A glutamine gives this site its character. It can hydrogen-bond through its side chain and backbone, and it also offers a short nonpolar stem to pack against. It belongs to a syntaxin-7-like protein from the mite *Dinothrombium tinctorium*; syntaxins are membrane-fusion proteins. The binder is a small helical protein. All structures and binding outcomes described here are computed, and none has been measured.

Target sequence: MSYNSYSGYQSTLGGDSSSEYSKLSNAIASKVQEISRNVTSMQKMVNQLGTPSDSETLRQQLHDTQHYTNQLARDTNSQLKELSQISQLSSISEQKQRRMLRERLTNEFSEALKNFQVIQRTAAQKEKESVFRARANSGYQGVCL

Starting binder sequence: MTKKALKEFRRARKDFAALERFVEEFLESGDKEFIIELYIGINDYLTNPEEGYEEAEKALERYVKKEKAA

In silico complex, binder last:
């Protein structure tokens, strides 16, 4: 059971739009990091394709991770759009801070998606190659790689 | 990058390689939000072709409208 009731989680202003902005931006950052971790996990799975560690279970796990990460990316983008729609009367310095933060999140997200695309392309290629090798192996090779 | 780009995108609907090259042509557009939406569609296309294509098409439609308004 949980026992965490400390004010350390509490916003000092509670419920104002600055606090909601920060909570949303933190959620976006967390999702971008999760996408990056999933890409790393997919890289490890992709490295196993076509090796003795390859299996239908591995390939199903890879597919599930791809699907989940796609949904995570859609959710992240929806939150980014929500972040840009939050409108308020705020100081010029706060507006500047928000533009800088949103730009940072957008750049990090774009980089994570680029890396995600690269690993998905690699996975598709290896899955095709491994099927081809398996068929060739059944006939007459014992040969290669 | 106009109505012609949208027509080319729709022609490539069943050709992932053509869609991927299409994204590469827009990497230097400077519209990061547009690029993100294209990436999302293309990434989703590999596992969910209909949804991925629709997301990318909508992003391109919005981009084309934005370019015309400018």
């Amino acid at each position: 059971m949980s026992y965490n009731s400390y004010s350390g989680y509490q916003s000092t202003l509670g419920g104002d739009s600055s606090s909601e902005y920060s909570k949303l931006s933190n959620a976006i950052a967390s999702k971008v990091q999760e996408i990056s971790r999933n890409v790393t996990s997919m890289q490890k799975m992709v490295n196993q394709l076509g090796t003795p560690s390859d299996s239908e279970t591995l390939r199903q796990q890879l597919h599930d991770t791809q699907h989940y990460t796609n949904q995570l990316a859609r959710d992240t983008n929806s939150q980014l759009k929500e972040l840009s729609q939050i409108s308020q009367l705020s100081s010029i310095s706060e507006q500047k801070q928000r533009r800088m933060l949103r730009e940072r999140l957008t750049n990090e997200f774009s980089e994570a998606l680029k890396n995600f695309q690269v690993i998905q392309r690699t996975a598709a290629q290896k899955e095709k190659e491994s099927v081809f090798r398996a068929r060739a192996n059944s006939g007459y090779q014992g040969v290669c790689l | 990058m106009t109505k012609k780009a949208l027509k080319e995108f729709r022609r490539a609907r069943k050709d992932f390689a053509a869609l991927e090259r299409f994204v590469e042509e827009f990497l230097e557009s400077g519209d990061k939000e547009f690029i993100i939406e294209l990436y999302i569609g293309i990434n989703d296309y590999l596992t969910n072709p209909e949804e991925g294509y629709e997301e990318a098409e909508k992003a391109l439609e919005r981009y084309v409208k934005k370019e015309k308004a400018a």

That glutamine is the target's Gln117. In the starting model it meets the binder's Glu20, Tyr39 and Asn43. Around it, the target's Phe109, Leu113 and Phe116 form a greasy strip, with Lys114 and Arg121 adding positive charge. A second helical stretch of the target supplies Asn70, Ala73, Arg74, Asn77 and Lys81. The binder's third helix, roughly residues 33 to 47, makes most of the contacts, while Glu20 on helix 2 and Glu51 and Glu55 on helix 4 add charged ones. The starting design is the first current lead.

### Variant 1: Glu33 to Gly, Leu46 to Ser

Both edits fall on the binder's helix 3, Glu33 near its start and Leu46 near its end. The variant is expected to be a weaker binder than the current lead, which stays in place. Glu33 had no steady target contact, and Gly33 only grazes Thr106. Position 46 rests on the target's Gln120 before and after. Nearby, the binder's Asn43 loses hydrogen bonds to Leu113 and Gln120. The contacts at the edited positions do not explain the drop.

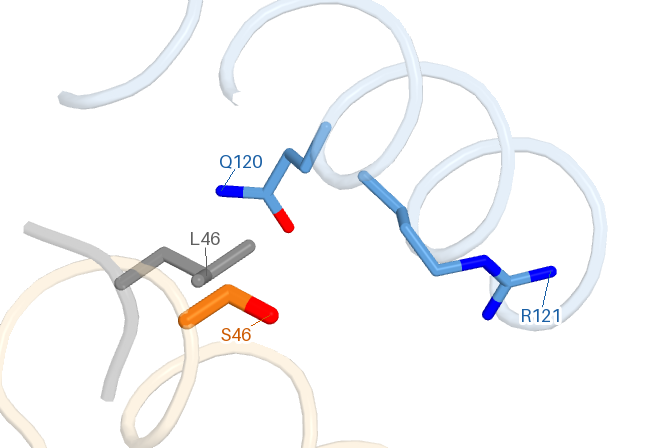
Leu46 to Ser, with the old side chain in gray, the new one in orange and the target's Gln120 and Arg121 in blue. The close-ups each come from a single predicted structure, whose polar contacts are dashed; the text follows the consensus of the predictions, so the two can differ.

### Variant 2: Tyr39 to Leu, Glu55 to Leu

Tyr39 sits mid-helix 3 over the target's Leu113, Lys114 and Gln117; Glu55, on helix 4, pairs with the target's Arg74. With both changed to leucine, the modelled interaction gets much stronger, and this variant becomes the current lead. Leu39 packs on the same three residues, while Leu55 gives up the salt bridge. Leucine is smaller than tyrosine and lacks its polar hydroxyl, which may suit the greasy part of this surface. That is an inference, since the contacts alone do not account for so large a gain, and the two edits are not separated.

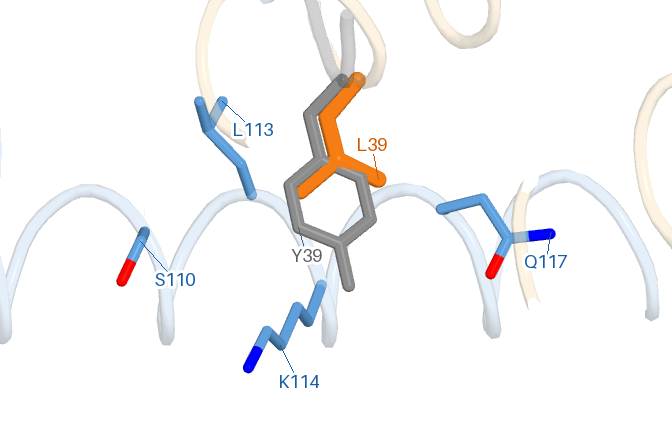
Tyr39 to Leu beside the target's Ser110, Leu113, Lys114 and Gln117.

### Variant 3: Glu20 to Asp, Asn43 to Ser

Glu20, on helix 2, faces the target's Gln117 and Arg121. Asn43 is at the heart of helix 3, where its side chain hydrogen-bonds to the backbone of Leu113 and Gln117 and to Gln120. The pair of edits is expected to hurt badly, so the current lead is unchanged. Asp20 keeps the charge pairing with Arg121 but loses the hydrogen bond to Gln117. Ser43 still bonds to Asn70 and Gln120, yet no longer reaches the backbone of Leu113 or Gln117. Serine's shorter side chain is a likely reason, though Asp20 may share the blame.

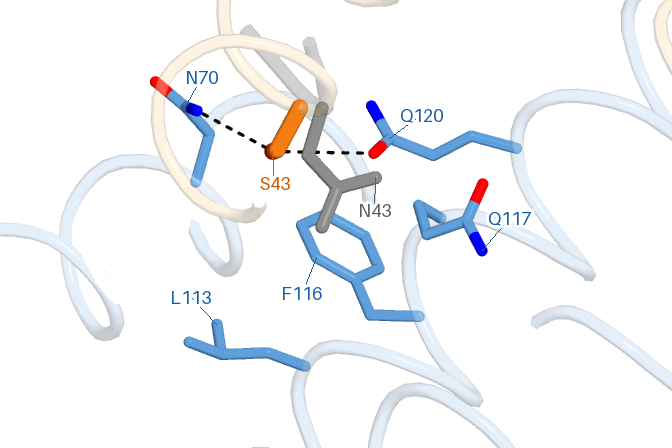
Asn43 to Ser among the target's Asn70, Leu113, Phe116, Gln117 and Gln120.

### Variant 4: Lys32 to Ala, Phe34 to Leu

Lys32 lies at the start of helix 3 against the target's Thr106; Phe34, close by, has no steady target contact. This variant is predicted to bind far more weakly, and the current lead holds. Ala32 only grazes Thr106, and Leu34 touches nothing, as before. Alanine is too short to replace lysine's long stem, which may explain part of the loss. The binder's Asp44 also loses its hydrogen bond to Asn70.

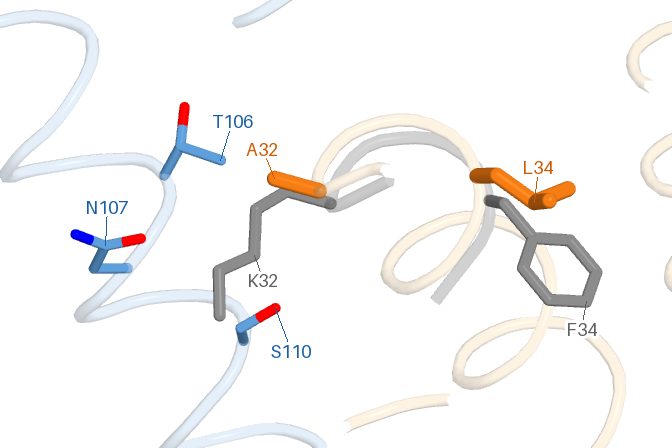
Lys32 to Ala and Phe34 to Leu near the target's Thr106, Asn107 and Ser110.

### Variant 5: Glu24 to Asp, Leu46 to Val

Glu24, on helix 2, pairs with the target's Arg121, and Leu46 lightly brushes Gln120 and Ala124. Changing both leaves predicted binding about level, so the current lead stays. Asp24 keeps the salt bridge, and Val46 packs on Gln120. Each edit conserves the character of the side chain, negative in one case and nonpolar in the other, which plausibly explains the small effect.

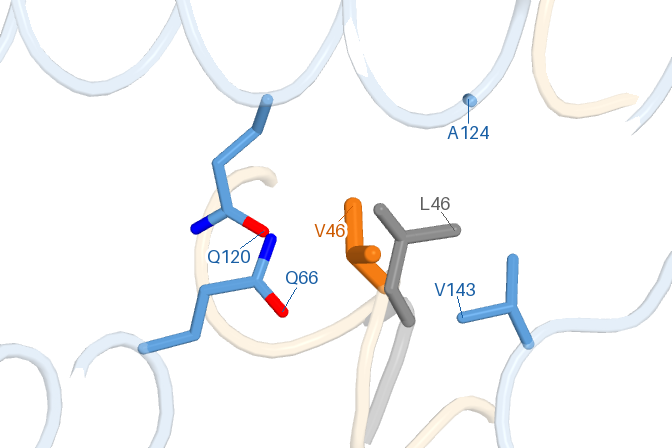
Leu46 to Val near the target's Gln66, Gln120, Ala124 and Val143.

### Variant 6: Ile35 to Glu, Leu39 to Trp

Ile35 skims the target's Lys114, and Leu39 packs on Leu113, Lys114 and Gln117. The double edit is expected to be a much weaker binder and is not carried forward. Glu35 finds no steady contact, not even with positively charged Lys114. Trp39 touches the same residues as Leu39, so the contact list does not show what goes wrong. Tryptophan's bulk may fit poorly here, but Glu35 could equally be responsible.

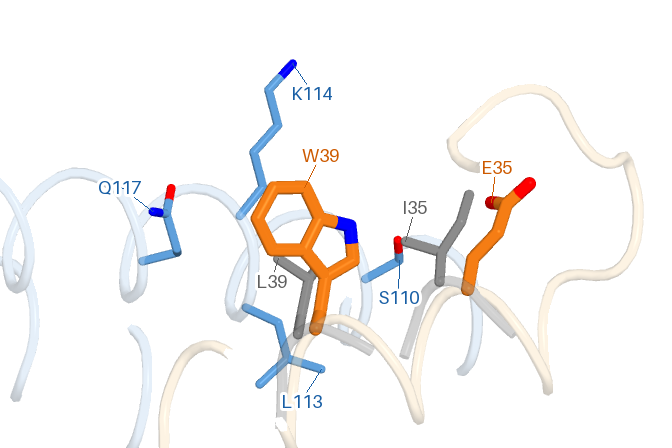
Leu39 to Trp and Ile35 to Glu beside the target's Ser110, Leu113, Lys114 and Gln117.

### Variant 7: Asp44 to Val, Leu46 to Lys

Asp44 pairs with the target's Arg74 and hydrogen-bonds to Asn70; Leu46 is near Gln120 and Ala124. With both edits the modelled interaction gets stronger, and the variant becomes the current lead. Val44 keeps only its packing on Asn70. Lys46 packs on Gln120 and Ala124 and forms a salt bridge with Glu127, a match of opposite charges. The binder's Glu51 now pairs with Arg74, which may make up for the lost Asp44. Which edit brings the gain is not settled.

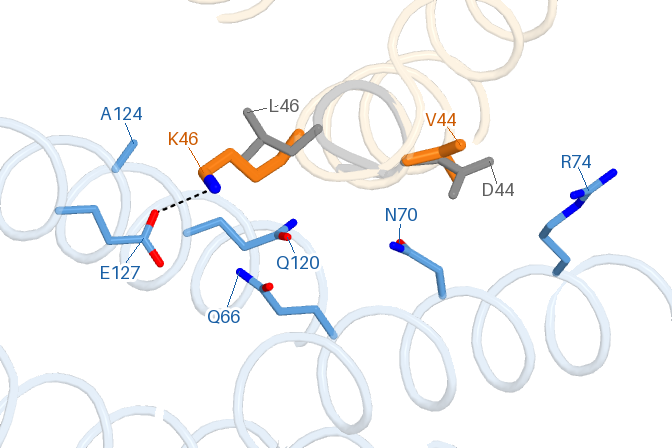
Leu46 to Lys and Asp44 to Val with the target's Gln66, Asn70, Arg74, Gln120, Ala124 and Glu127.

### Variant 8: Asn43 to Asp, Val44 to Met

These neighbors sit mid-helix 3, Asn43 in its hydrogen-bond network and Val44 against the target's Asn70. Predicted binding is essentially unchanged, and the current lead remains. Asp43 keeps a hydrogen bond to Gln120 and packs on Asn70, but loses its bonds to Leu113 and Gln117. Met44 shifts its packing to Arg74. Aspartate is about the size of asparagine and still polar, which may be why the swap is tolerated.

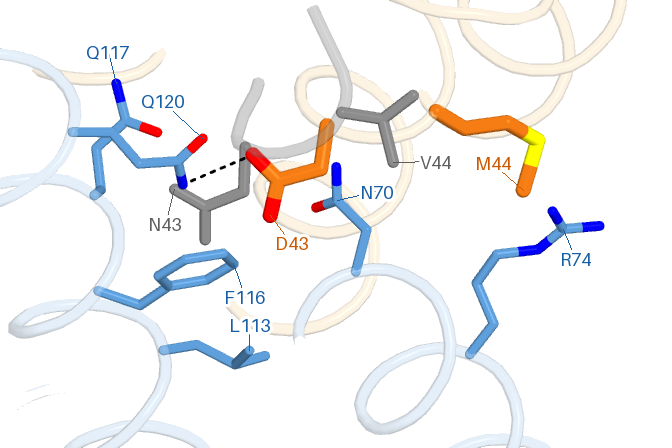
Asn43 to Asp and Val44 to Met near the target's Asn70, Arg74, Leu113, Phe116, Gln117 and Gln120.

### Variant 9: Glu20 to Asp, Ile40 to His

Glu20 contacts the target's Gln117 and Arg121, while Ile40, on helix 3, packs on Ala73 and Asn77. The modelled interaction comes out about even, and the current lead is kept. Asp20 retains both the hydrogen bond and the salt bridge. His40 leaves Ala73 and Asn77 and packs on Arg74 instead. The conserved charge at position 20 fits a neutral result; the contacts do not show why the move at position 40 costs so little.

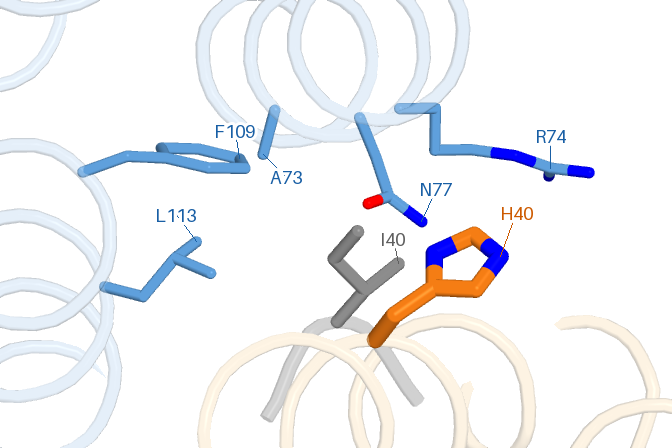
Ile40 to His near the target's Ala73, Arg74, Asn77, Phe109 and Leu113.

### Variant 10: Lys32 to Gln, Ile40 to Trp

Lys32 packs on the target's Thr106 and hydrogen-bonds to Asn107; Ile40 again covers Ala73 and Asn77. Together the edits are expected to weaken binding greatly, so neither is kept. Gln32 moves to Asn107 and Ser110, and Trp40 packs on Ala73 and Arg74. The binder's Asn43 loses several hydrogen bonds, including those to the backbone of Leu113 and Gln117. The large tryptophan may disturb this neighborhood, but the shorter, uncharged Gln32 is an equal suspect.

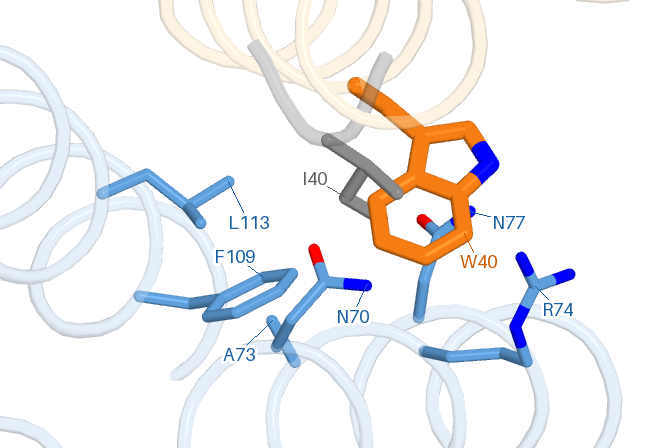
Ile40 to Trp near the target's Asn70, Ala73, Arg74, Asn77, Phe109 and Leu113.

### Variant 11: Leu27 to Ile, Lys46 to Ala

Leu27, at the end of helix 2, packs on the target's Lys114; Lys46 packs on Gln120 and Ala124 and pairs with Glu127. The computed outcome hardly moves, and the current lead stays. Ile27 keeps its contact. Ala46 holds on to Gln120 but loses Ala124 and the salt bridge, which suggests that this charge pair adds little to predicted binding.

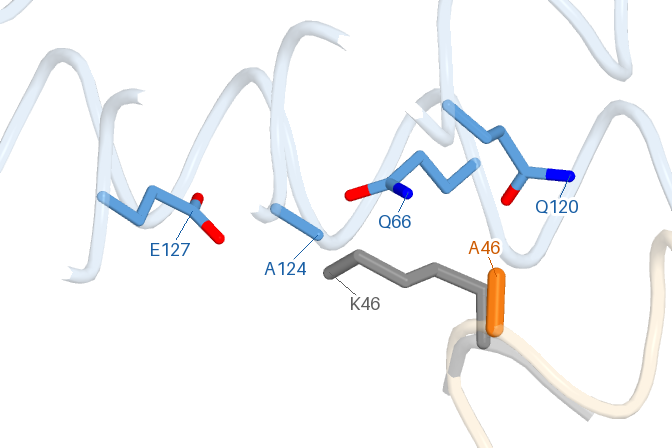
Lys46 to Ala near the target's Gln66, Gln120, Ala124 and Glu127.

### Variant 12: Ile36 to Ala, Glu51 to Ile

Ile36, on helix 3, packs on the target's Phe109, Ser110 and Leu113; Glu51, on helix 4, pairs with Arg74. This variant is predicted to be a far weaker binder, and the current lead is untouched. Ala36 reaches only Phe109, and Ile51 has no steady contact. Both a greasy contact and a charge pair shrink or vanish, so either loss could contribute.

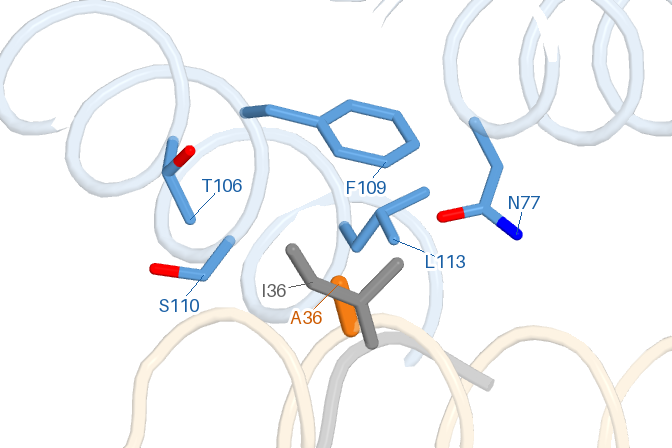
Ile36 to Ala near the target's Asn77, Thr106, Phe109, Ser110 and Leu113.

### Variant 13: Leu39 to Gly, Ile42 to Leu

Leu39 packs on the target's Leu113 and Lys114, and Ile42 just brushes Gln117. The edits are expected to hurt severely and are dropped. Gly39 has no side chain to pack and contributes only a backbone hydrogen bond to Gln117; Leu42 makes no steady contact. The missing nonpolar side chain at position 39 is the likelier cause, though Leu42 is not ruled out.

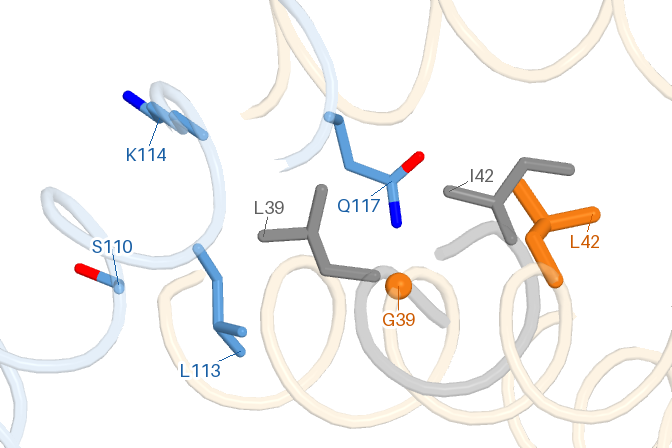
Leu39 to Gly and Ile42 to Leu beside the target's Ser110, Leu113, Lys114 and Gln117.

### Variant 14: Asn43 to Thr, Leu55 to Phe

Asn43 is in its usual network, and Leu55, on helix 4, grazes the target's Arg74. The modelled interaction becomes much weaker, leaving the current lead in place. Thr43 still packs on Phe116 and Gln117, and its backbone still bonds to Asn70 and Gln120, but every hydrogen bond from the side chain is gone. Threonine's shorter side chain may not reach those partners. Phe55 merely brushes Asn77, and its share is unknown.

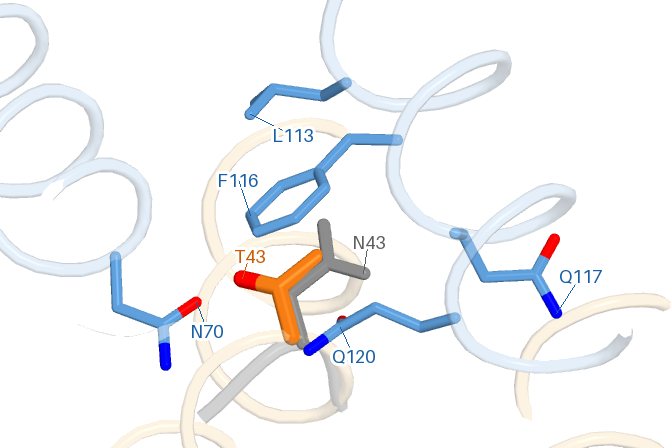
Asn43 to Thr among the target's Asn70, Leu113, Phe116, Gln117 and Gln120.

### Variant 15: Leu39 to Ser, Asn43 to Phe

Both edits touch the center of helix 3, at the greasy contact and the hydrogen-bonding one. The variant is predicted to bind less well, and the current lead persists. Ser39 packs on the target's Leu113 but no longer on Lys114. Phe43 packs on Leu113, Phe116 and Gln117 and makes no hydrogen bonds. Its nonpolar ring cannot replace asparagine's polar group, a plausible reason alongside the smaller, polar Ser39.

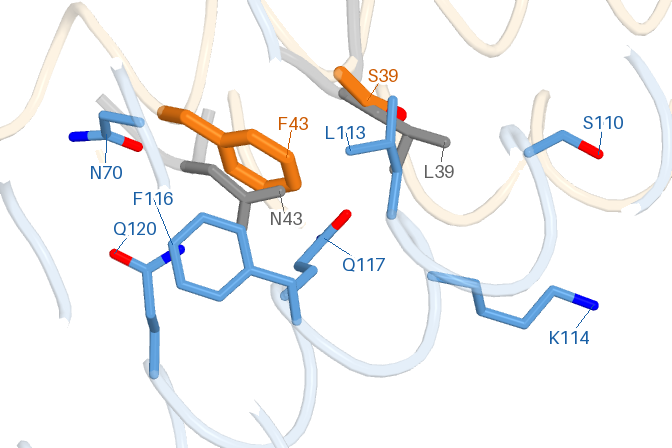
Asn43 to Phe and Leu39 to Ser near the target's Asn70, Ser110, Leu113, Lys114, Phe116, Gln117 and Gln120.

### Variant 16: Lys46 to Met, Leu55 to Val

Lys46 pairs with the target's Glu127, and Leu55 grazes Arg74. Expected binding stays about the same, and so does the current lead. Met46 packs on Gln120 without the salt bridge, and Val55 has no steady contact. Here too, losing the charge at position 46 has no clear cost.

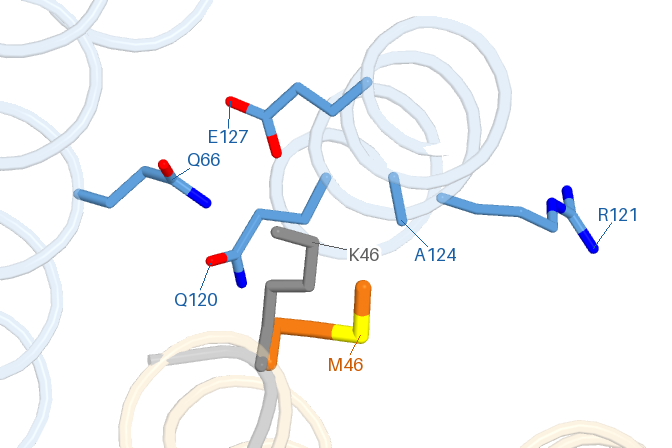
Lys46 to Met near the target's Gln66, Gln120, Arg121, Ala124 and Glu127.

### Variant 17: Phe22 to Val, Glu28 to Lys

Phe22 lies on helix 2 and Glu28 in the loop after it; neither has a steady target contact. The pair is expected to help, and the variant becomes the current lead. Val22 and Lys28 do not touch the target either, and the side chain of Asn43 even loses its hydrogen bond to Gln120. The contacts do not explain the gain.

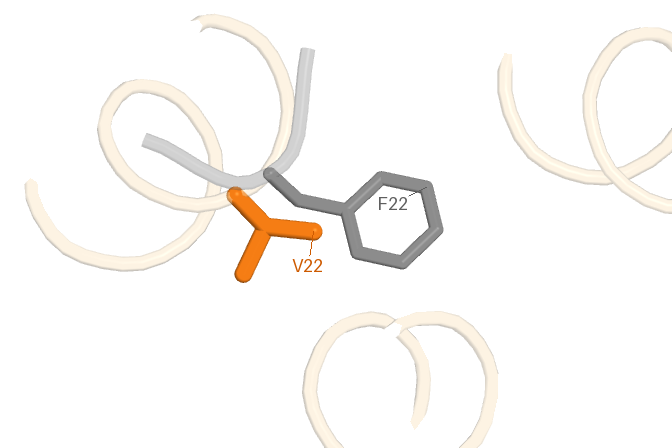
Phe22 to Val, with no target residue close enough to be drawn.

### Variant 18: Glu37 to Asn, Asn48 to Gln

Glu37, on helix 3, pairs with the target's Lys81, and Asn48, in the following loop, has no steady contact. With both edits the variant is expected to be a stronger binder, and it replaces the current lead. Asn37 trades the salt bridge for a hydrogen bond to Asn77, and Gln48 grazes His67. A neutral polar side chain evidently can serve at position 37, but the contacts do not show why it would be better.

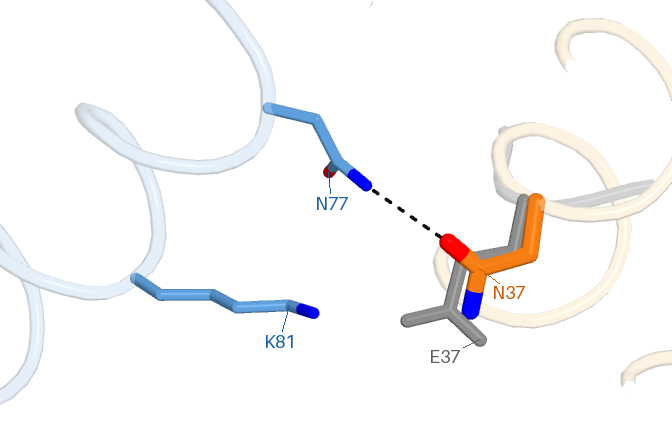
Glu37 to Asn near the target's Asn77 and Lys81.

### The design that results

The last variant is the best overall, with a large predicted improvement over the start. It carries Phe22 to Val, Glu28 to Lys, Glu37 to Asn, Tyr39 to Leu, Asp44 to Val, Leu46 to Lys, Asn48 to Gln and Glu55 to Leu.

Final binder sequence: MTKKALKEFRRARKDFAALERVVEEFLKSGDKEFIINLLIGINVYKTQPEEGYELAEKALERYVKKEKAA

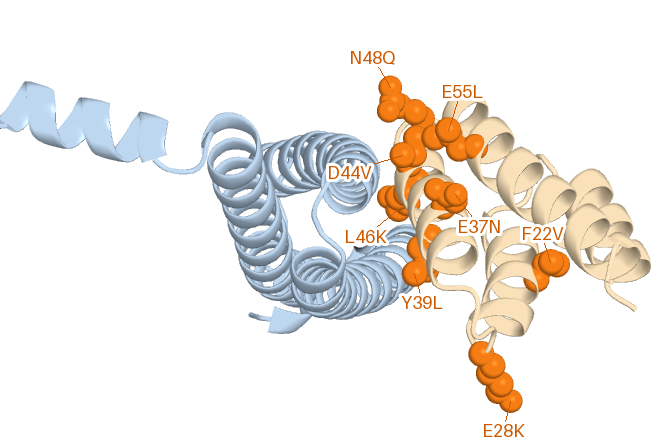
The whole final complex, target in pale blue and binder in pale orange, with the side chains that differ from the start as orange spheres.

### What this target wants from a binder

The predictions favor a third helix that is greasy where it meets the target's Phe109, Leu113 and Lys114, and polar where it meets Gln117. Position 39 does best with leucine: tyrosine, tryptophan, glycine and serine all go with weaker predictions, though always alongside another edit. Ile36 looks valuable for its packing, but it was tested only together with the loss of Glu51.

Position 43 wants asparagine. Aspartate is tolerated, while serine, threonine and phenylalanine accompany losses. At position 32 a lysine is favored over alanine or glutamine, and at position 40 isoleucine or histidine over tryptophan, again with partner edits clouding the picture. An acidic residue at position 24 can pair with the target's Arg121, and aspartate serves there as well as glutamate.

Some positions are forgiving. Position 46 accepts lysine, alanine or methionine equally, so its salt bridge is optional. Charge pairs in general are no guarantee: those made by Glu37, Asp44 and Glu55 were all given up in variants predicted to improve. What to avoid is trimming or overfilling the center of helix 3, or swapping its asparagine for a side chain that cannot hydrogen-bond.